A phenylalanine sits in a loop of the target, a DUF402 domain-containing protein from Actinomycetota, and all three CDR loops of the starting nanobody reach it. Acidic side chains lie elsewhere around the site.

Target sequence: MFPLGEDDHGLWLGAPDGTAVTRGTETPIRSPAFALLIPRSGWWTSVWNEATSDGTGFSFEVYADVCTPPERKGDVVDAIDLDLDVARHRDGSTILLDEDEFEDHRRAYAYPPRVVDQARAAAAELFGRVEDRLEPFGSTGERWLTRAVALG

Starting nanobody: QVQLVESGGGSVQPGGSLRLSCVVSGYTSRIVATGWFRQVPGKGLEWVSGIDVHTGTTYYADSVKGRFTISQDNAKNTVYLQMNSLKPEDTAMYYCAAGRARRGGLVEYDYWGKGTQVTVSS

Every structure and change in binding here comes from computation, with nothing measured in the lab. Numbering runs sequentially along each chain, without an antibody scheme. Each mutant is made from the running best and compared with it.

## Mutant 1: CDR3 alanine

Does p.Ala101Arg make the binder–target association less stable?

Prediction: Yes, it becomes less stable. Binder Ala101 rests against target Tyr63, and with arginine the complex cannot be modelled reliably. A long, charged side chain may not fit where a methyl group does.

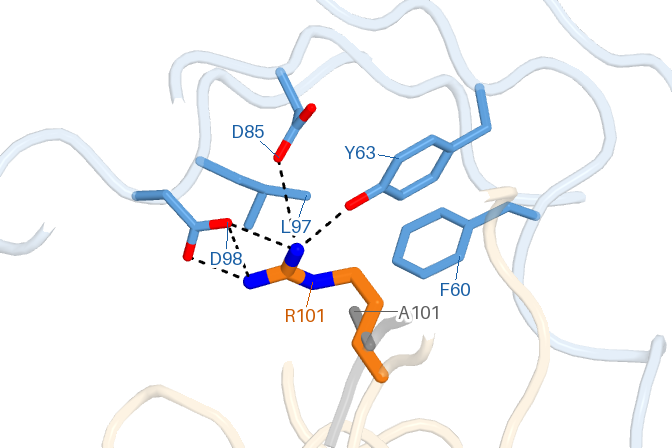
The binder's p.Ala101Arg near target Phe60, Tyr63 and Asp85, with the old side chain gray, the new one orange and target residues blue. In every panel, a dashed line is a polar contact in that particular model; the text goes by what most predictions agree on, which may be fewer bonds.

## Mutant 2: CDR2 threonine

Does p.Thr57Lys tend to improve or spoil binding?

Prediction: It tends to spoil it. Binder Thr57 has no lasting contact with the target, yet lysine leaves the binding arrangement uncertain. The contacts do not explain why.

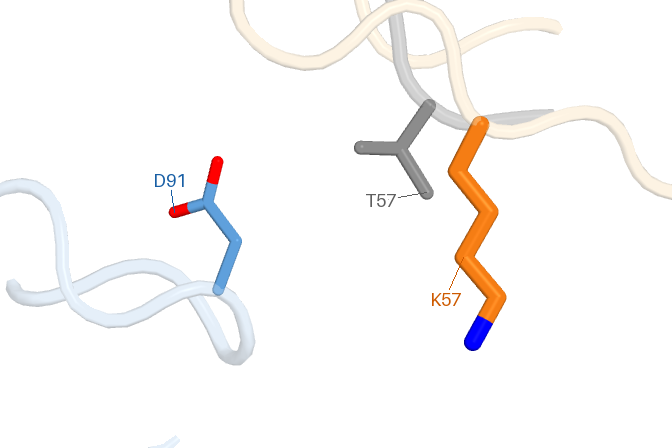
The binder's p.Thr57Lys with target Asp91.

## Mutant 3: CDR3 glycine

Suppose you are considering ordering p.Gly105Ala. Does it bind better or worse than the running best?

Prediction: Worse; binding drops. Binder Gly105 grazes target Asn49, Ser59, Phe60 and Tyr63, and the alanine mutant finds no dependable placement. The loop may need glycine's small size or backbone freedom here.

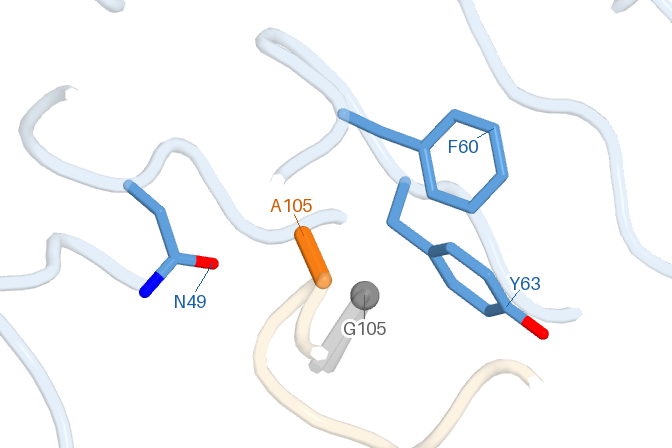
The binder's p.Gly105Ala with target Asn49, Phe60 and Tyr63.

## Mutant 4: CDR3 tyrosine

Does p.Tyr109Trp weaken the association?

Prediction: No, stability is about the same. Binder Tyr109 only brushes target Phe58, whereas tryptophan lies against it, and binder Ser29 gains a hydrogen bond to the backbone of target Asp98. The added contact brings no clear benefit, and tyrosine stays.

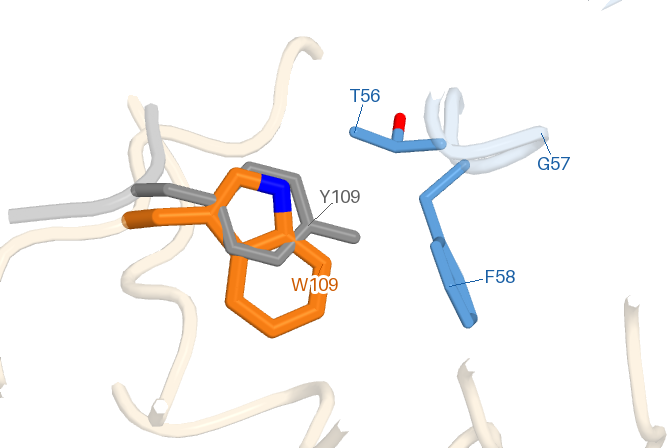
The binder's p.Tyr109Trp with target Thr56, Gly57 and Phe58.

## Mutant 5: The same tyrosine

Would p.Tyr109Leu help or harm binding?

Prediction: It tends to harm it. Leucine replaces the ring beside target Phe58, and the model no longer settles on a trustworthy complex. Since tyrosine and tryptophan both serve, this position probably prefers an aromatic side chain, perhaps to support the loop.

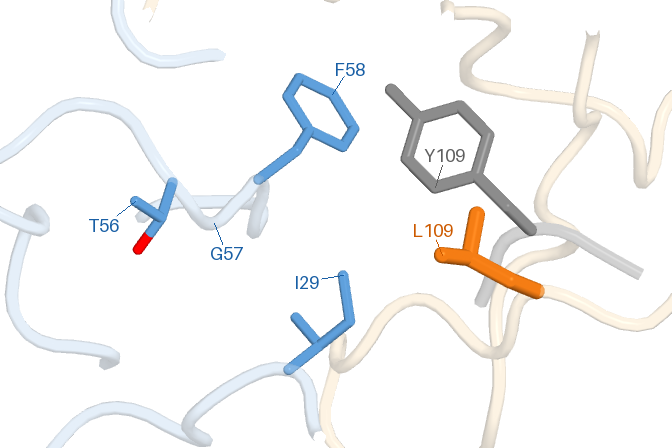
The binder's p.Tyr109Leu with target Ile29, Gly57 and Phe58.

## Mutant 6: CDR3 leucine

If you order p.Leu106Ser, should you expect better or worse binding?

Prediction: Neither, it is about the same. Binder Leu106 leans on target Ser31 and Pro32, while the small, polar serine keeps no steady contact. That packing seems dispensable, though leucine is retained.

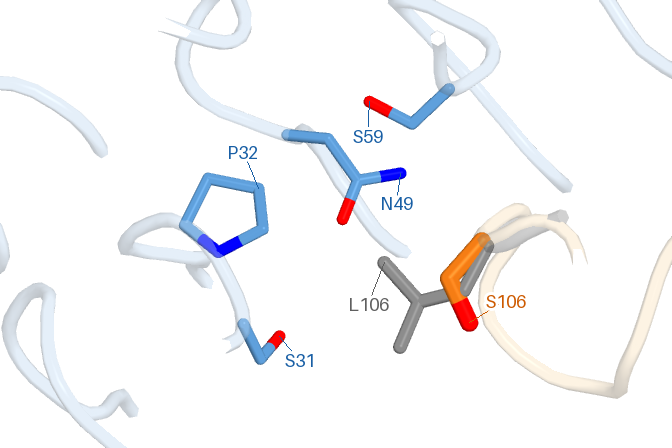
The binder's p.Leu106Ser with target Ser31 and Pro32.

## Mutant 7: CDR1 alanine

Does p.Ala33Leu destabilize the complex?

Prediction: No, it becomes more stable. Both side chains meet target Phe58, but leucine offers the ring more hydrophobic surface, a plausible source of the gain. Binder Tyr59 shifts from Phe58 to target Gly55, binder Tyr27 reaches target Glu101, and binder Arg102 reaches target Ile29. This becomes the running best.

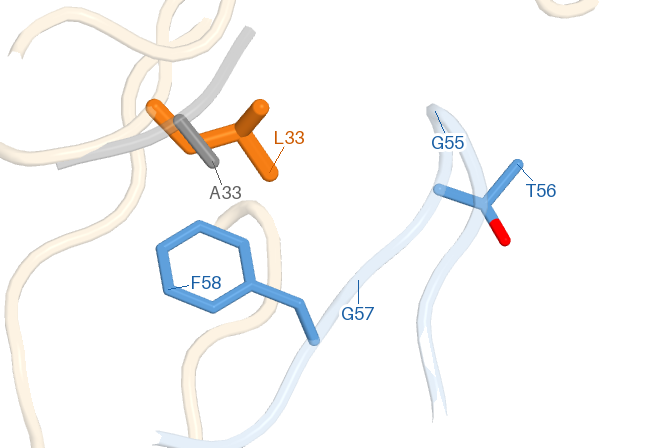
The binder's p.Ala33Leu with target Gly55, Gly57 and Phe58.

## Mutant 8: CDR2 aspartate

Can you tell whether p.Asp52Glu improves or spoils binding?

Prediction: It tends to improve it. Binder Asp52 hydrogen-bonds to target His89, whereas glutamate lies against target Phe58. The charge is unchanged, so the extra methylene may be what suits the ring. Binder Arg30 also gains a hydrogen bond to target Tyr63, while binder Arg102 leaves target Ile29. Glu52 is carried forward.

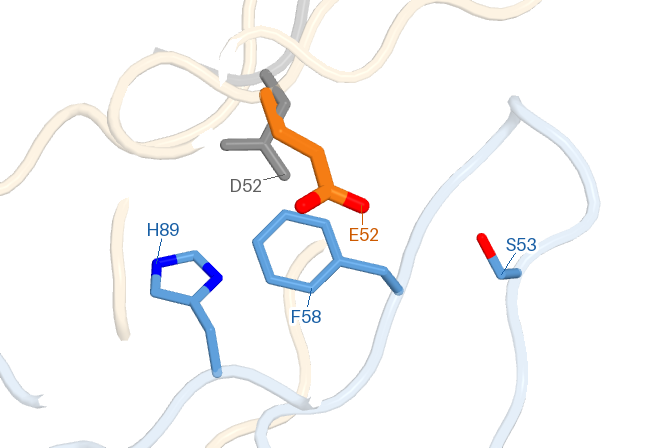
The binder's p.Asp52Glu with target Ser53, Phe58 and His89.

## Mutant 9: CDR1 and CDR3

You could order p.Arg30His together with p.Glu108Pro. Does the pair bind better or worse than the running best?

Prediction: Better; binding improves. Binder Arg30 has a hydrogen bond to target Tyr63 and a salt bridge to target Asp85. Histidine instead hydrogen-bonds to target Asp98 and Asp100 and rests against the Asp100–Glu101 helix.

Binder Pro108 keeps glutamate's contact with target Ile29 while removing a charge and possibly stiffening the loop. Binder Arg102 regains Ile29 and bonds to the backbone of target Thr27. Neither mutation can be credited alone, and both are kept.

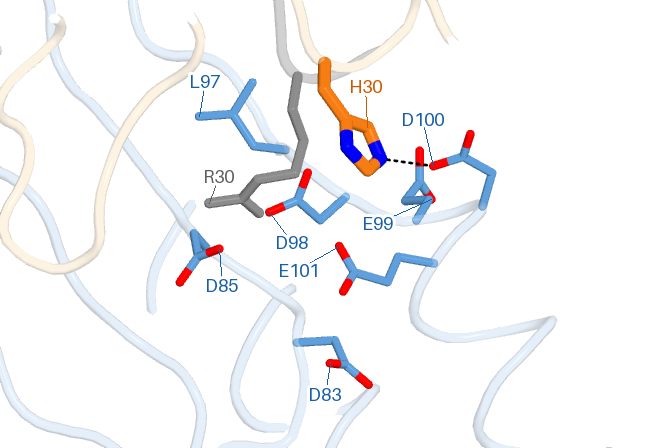
The binder's p.Arg30His with target Asp85, Asp98, Asp100 and Glu101.

## Mutant 10: Position 106 again

Does p.Leu106Phe make the association less stable?

Prediction: No, it is much the same. Phenylalanine keeps leucine's contacts with target Ile29, Ser31 and Pro32 and extends to target Thr52, Thr56, Gly57 and Phe58. However, binder Ala101 loses target Tyr63, and binder Arg102 loses its bond to target Thr27. Gains and losses may cancel, and leucine stays.

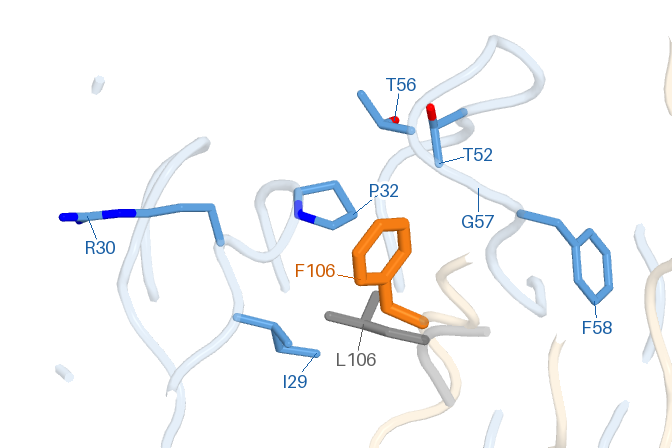
The binder's p.Leu106Phe with target Ile29, Pro32, Thr52 and Phe58.

## Mutant 11: Positions 33 and 103

Do p.Leu33Val and p.Arg103Gly together improve or spoil binding?

Prediction: They spoil it badly. Binder Leu33 covers target Gly57 and Phe58, but the shorter valine holds neither, and binder Val32 also loses Phe58. Binder Arg103 lies against target Arg23 and hydrogen-bonds to it through the backbone, while glycine only skims target Arg23, Tyr63 and Asp65. Either loss could contribute, and both mutations are dropped.

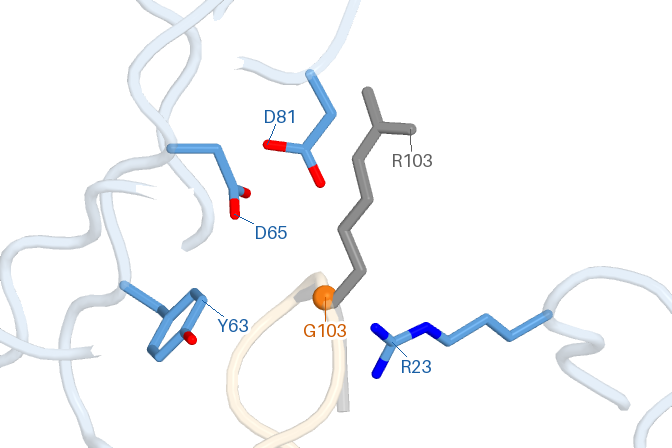
The binder's p.Arg103Gly with target Arg23, Tyr63, Asp65 and Asp81.

## Mutant 12: A CDR1 pair

Would a mutant with p.His30Arg and p.Leu33Ala bind better or worse than the running best?

Prediction: Worse; binding falls. Arginine trades histidine's hydrogen bonds to target Asp98 and Asp100 for salt bridges to target Asp85 and Asp98 and a bond to target Tyr63. Alanine still touches target Phe58 but misses Gly57, and binder Val32 loses Phe58. The result fits leucine's earlier benefit, though it does not separate the two reversions. Neither is kept.

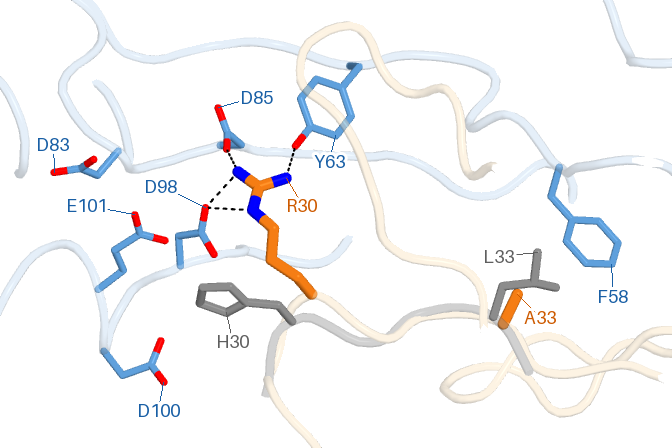
The binder's p.His30Arg and p.Leu33Ala with target Phe58, Asp85, Asp98 and Asp100.

## Mutant 13: CDR3 neighbors

Do p.Gly105Lys and p.Leu106Ile make the complex less stable?

Prediction: Yes, far less stable. Binder Gly105 now makes a backbone-to-backbone hydrogen bond with target Phe60. Lysine gives that up, touching target Ile29 and bonding to target Ser31. Isoleucine shifts from leucine's place toward target Arg30, Thr52 and Phe58, and binder Arg102 loses its salt bridge to target Glu26. Given the earlier single mutants, losing glycine is the likelier cause, though this is not isolated. The running best stands.

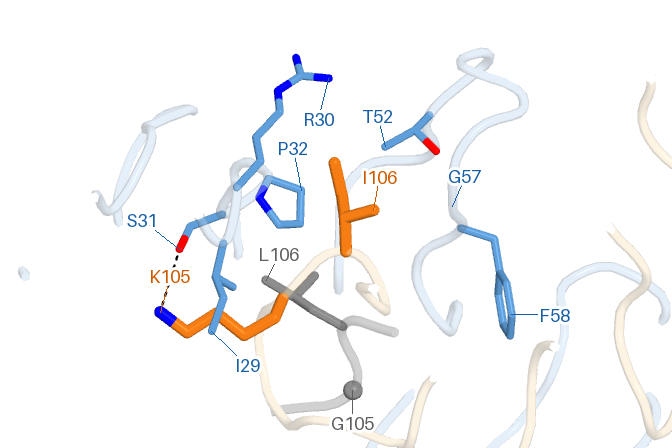
The binder's p.Gly105Lys and p.Leu106Ile with target Ile29, Arg30, Ser31 and Phe58.

## Mutant 14: Aromatics in CDR3

Does combining p.Arg102Tyr with p.Gly105Phe help or harm binding?

Prediction: It harms it greatly. Tyrosine cannot replace arginine's salt bridge to target Glu26, and instead meets target Arg23 and the backbone of target Thr22. Phenylalanine nestles against target Val21, Ser31, Phe34 and Val47, but glycine's backbone bond to target Phe60 is gone. The new hydrophobic contacts apparently cannot repay these losses, and the pair is discarded.

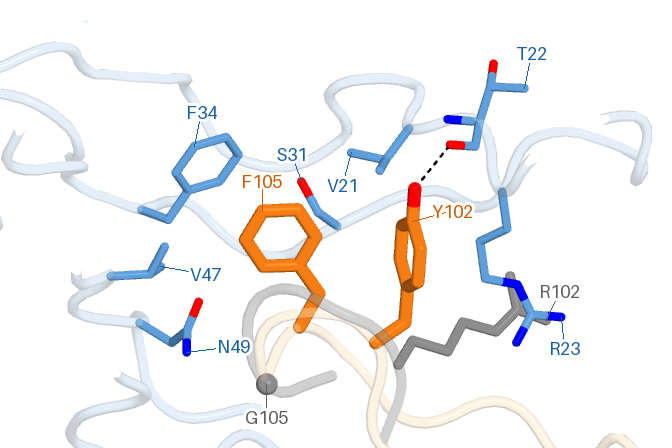
The binder's p.Arg102Tyr and p.Gly105Phe with target Val21, Arg23, Phe34 and Val47.

## Mutant 15: CDR1 and CDR2

Say you order p.Ser29Lys with p.Thr55Ala. Is binding better or worse than for the running best?

Prediction: Better; binding improves. Serine's hydrogen bond to target Asp100 gives way to a glancing lysine contact, though positive charge may suit this acidic patch. Alanine keeps threonine's contact with target His89 but releases target Asp91. Binder Glu52 takes over from binder His54 in packing against His89. The contacts give no clear reason for the gain, and both mutations go forward.

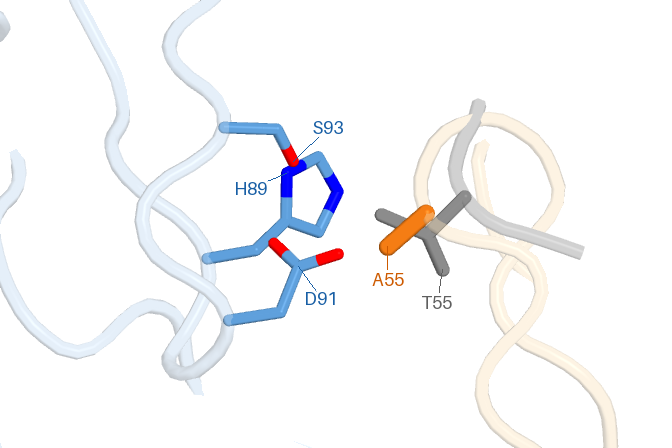
The binder's p.Thr55Ala with target His89, Asp91 and Ser93.

## Mutant 16: Positions 103 and 106

Do p.Arg103Gly and p.Leu106Trp weaken the association?

Prediction: Yes, it becomes less stable. Glycine gives up arginine's salt bridge to target Asp81 and most of its contact with target Arg23. Tryptophan keeps leucine's contacts and spreads across target Thr52 and Thr56 through Ser59, while binder Arg100 loses its salt bridges to target Asp98 and Glu101. Lost charge pairing may outweigh the wider packing, but neither mutation is tested alone. Both are dropped.

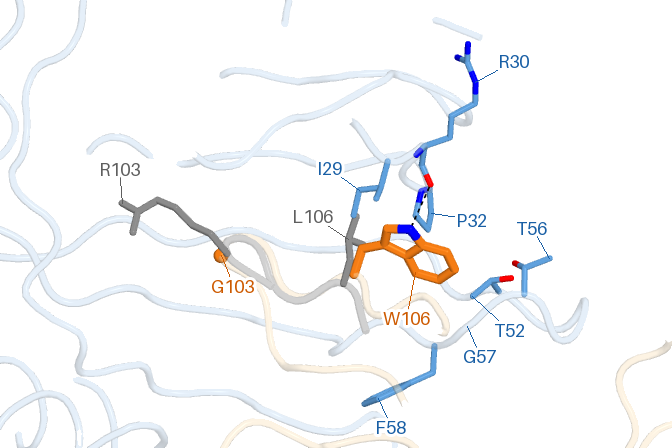
The binder's p.Arg103Gly and p.Leu106Trp with target Ile29, Pro32, Thr52 and Phe58.

## What this target wants

The best design overall is mutant 15, carrying p.Ser29Lys, p.Arg30His, p.Ala33Leu, p.Asp52Glu, p.Thr55Ala and p.Glu108Pro. It is predicted to bind far better than the start, with a confidently modelled interface.

Final nanobody: QVQLVESGGGSVQPGGSLRLSCVVSGYTKHIVLTGWFRQVPGKGLEWVSGIEVHAGTTYYADSVKGRFTISQDNAKNTVYLQMNSLKPEDTAMYYCAAGRARRGGLVPYDYWGKGTQVTVSS

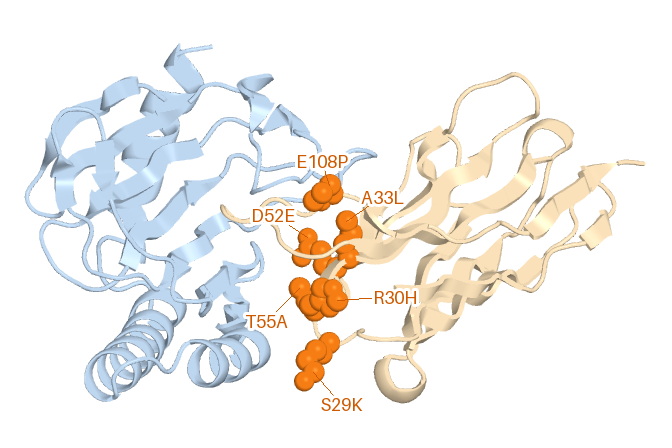
The final complex, with the target pale blue, the binder pale orange and the side chains that differ from the start as orange spheres.

The predictions favor enclosing target Phe58 with binder Val32, Leu33, Glu52 and Val107. The clearest evidence is for leucine at 33 and glutamate at 52, each of which helps on its own. They also favor a small Ala101 against target Tyr63, an aromatic residue at 109, and Gly105, whose backbone bonds to target Phe60.

Around this core, binder Arg100 pairs with target Asp98 and Glu101, binder Arg102 with target Glu26, and binder Arg103 with target Asp81. Keeping these charges looks prudent, although mutations at 102 and 103 come only in pairs. Lys29, His30, Ala55 and Pro108 in the binder likewise have support only in combination.

The predictions argue against replacing binder Gly105, shortening Leu33, or introducing arginine at 101, lysine at 57 or leucine at 109. Position 106 accepts serine or phenylalanine with little change, so wider contact alone is no reason to expect tighter binding.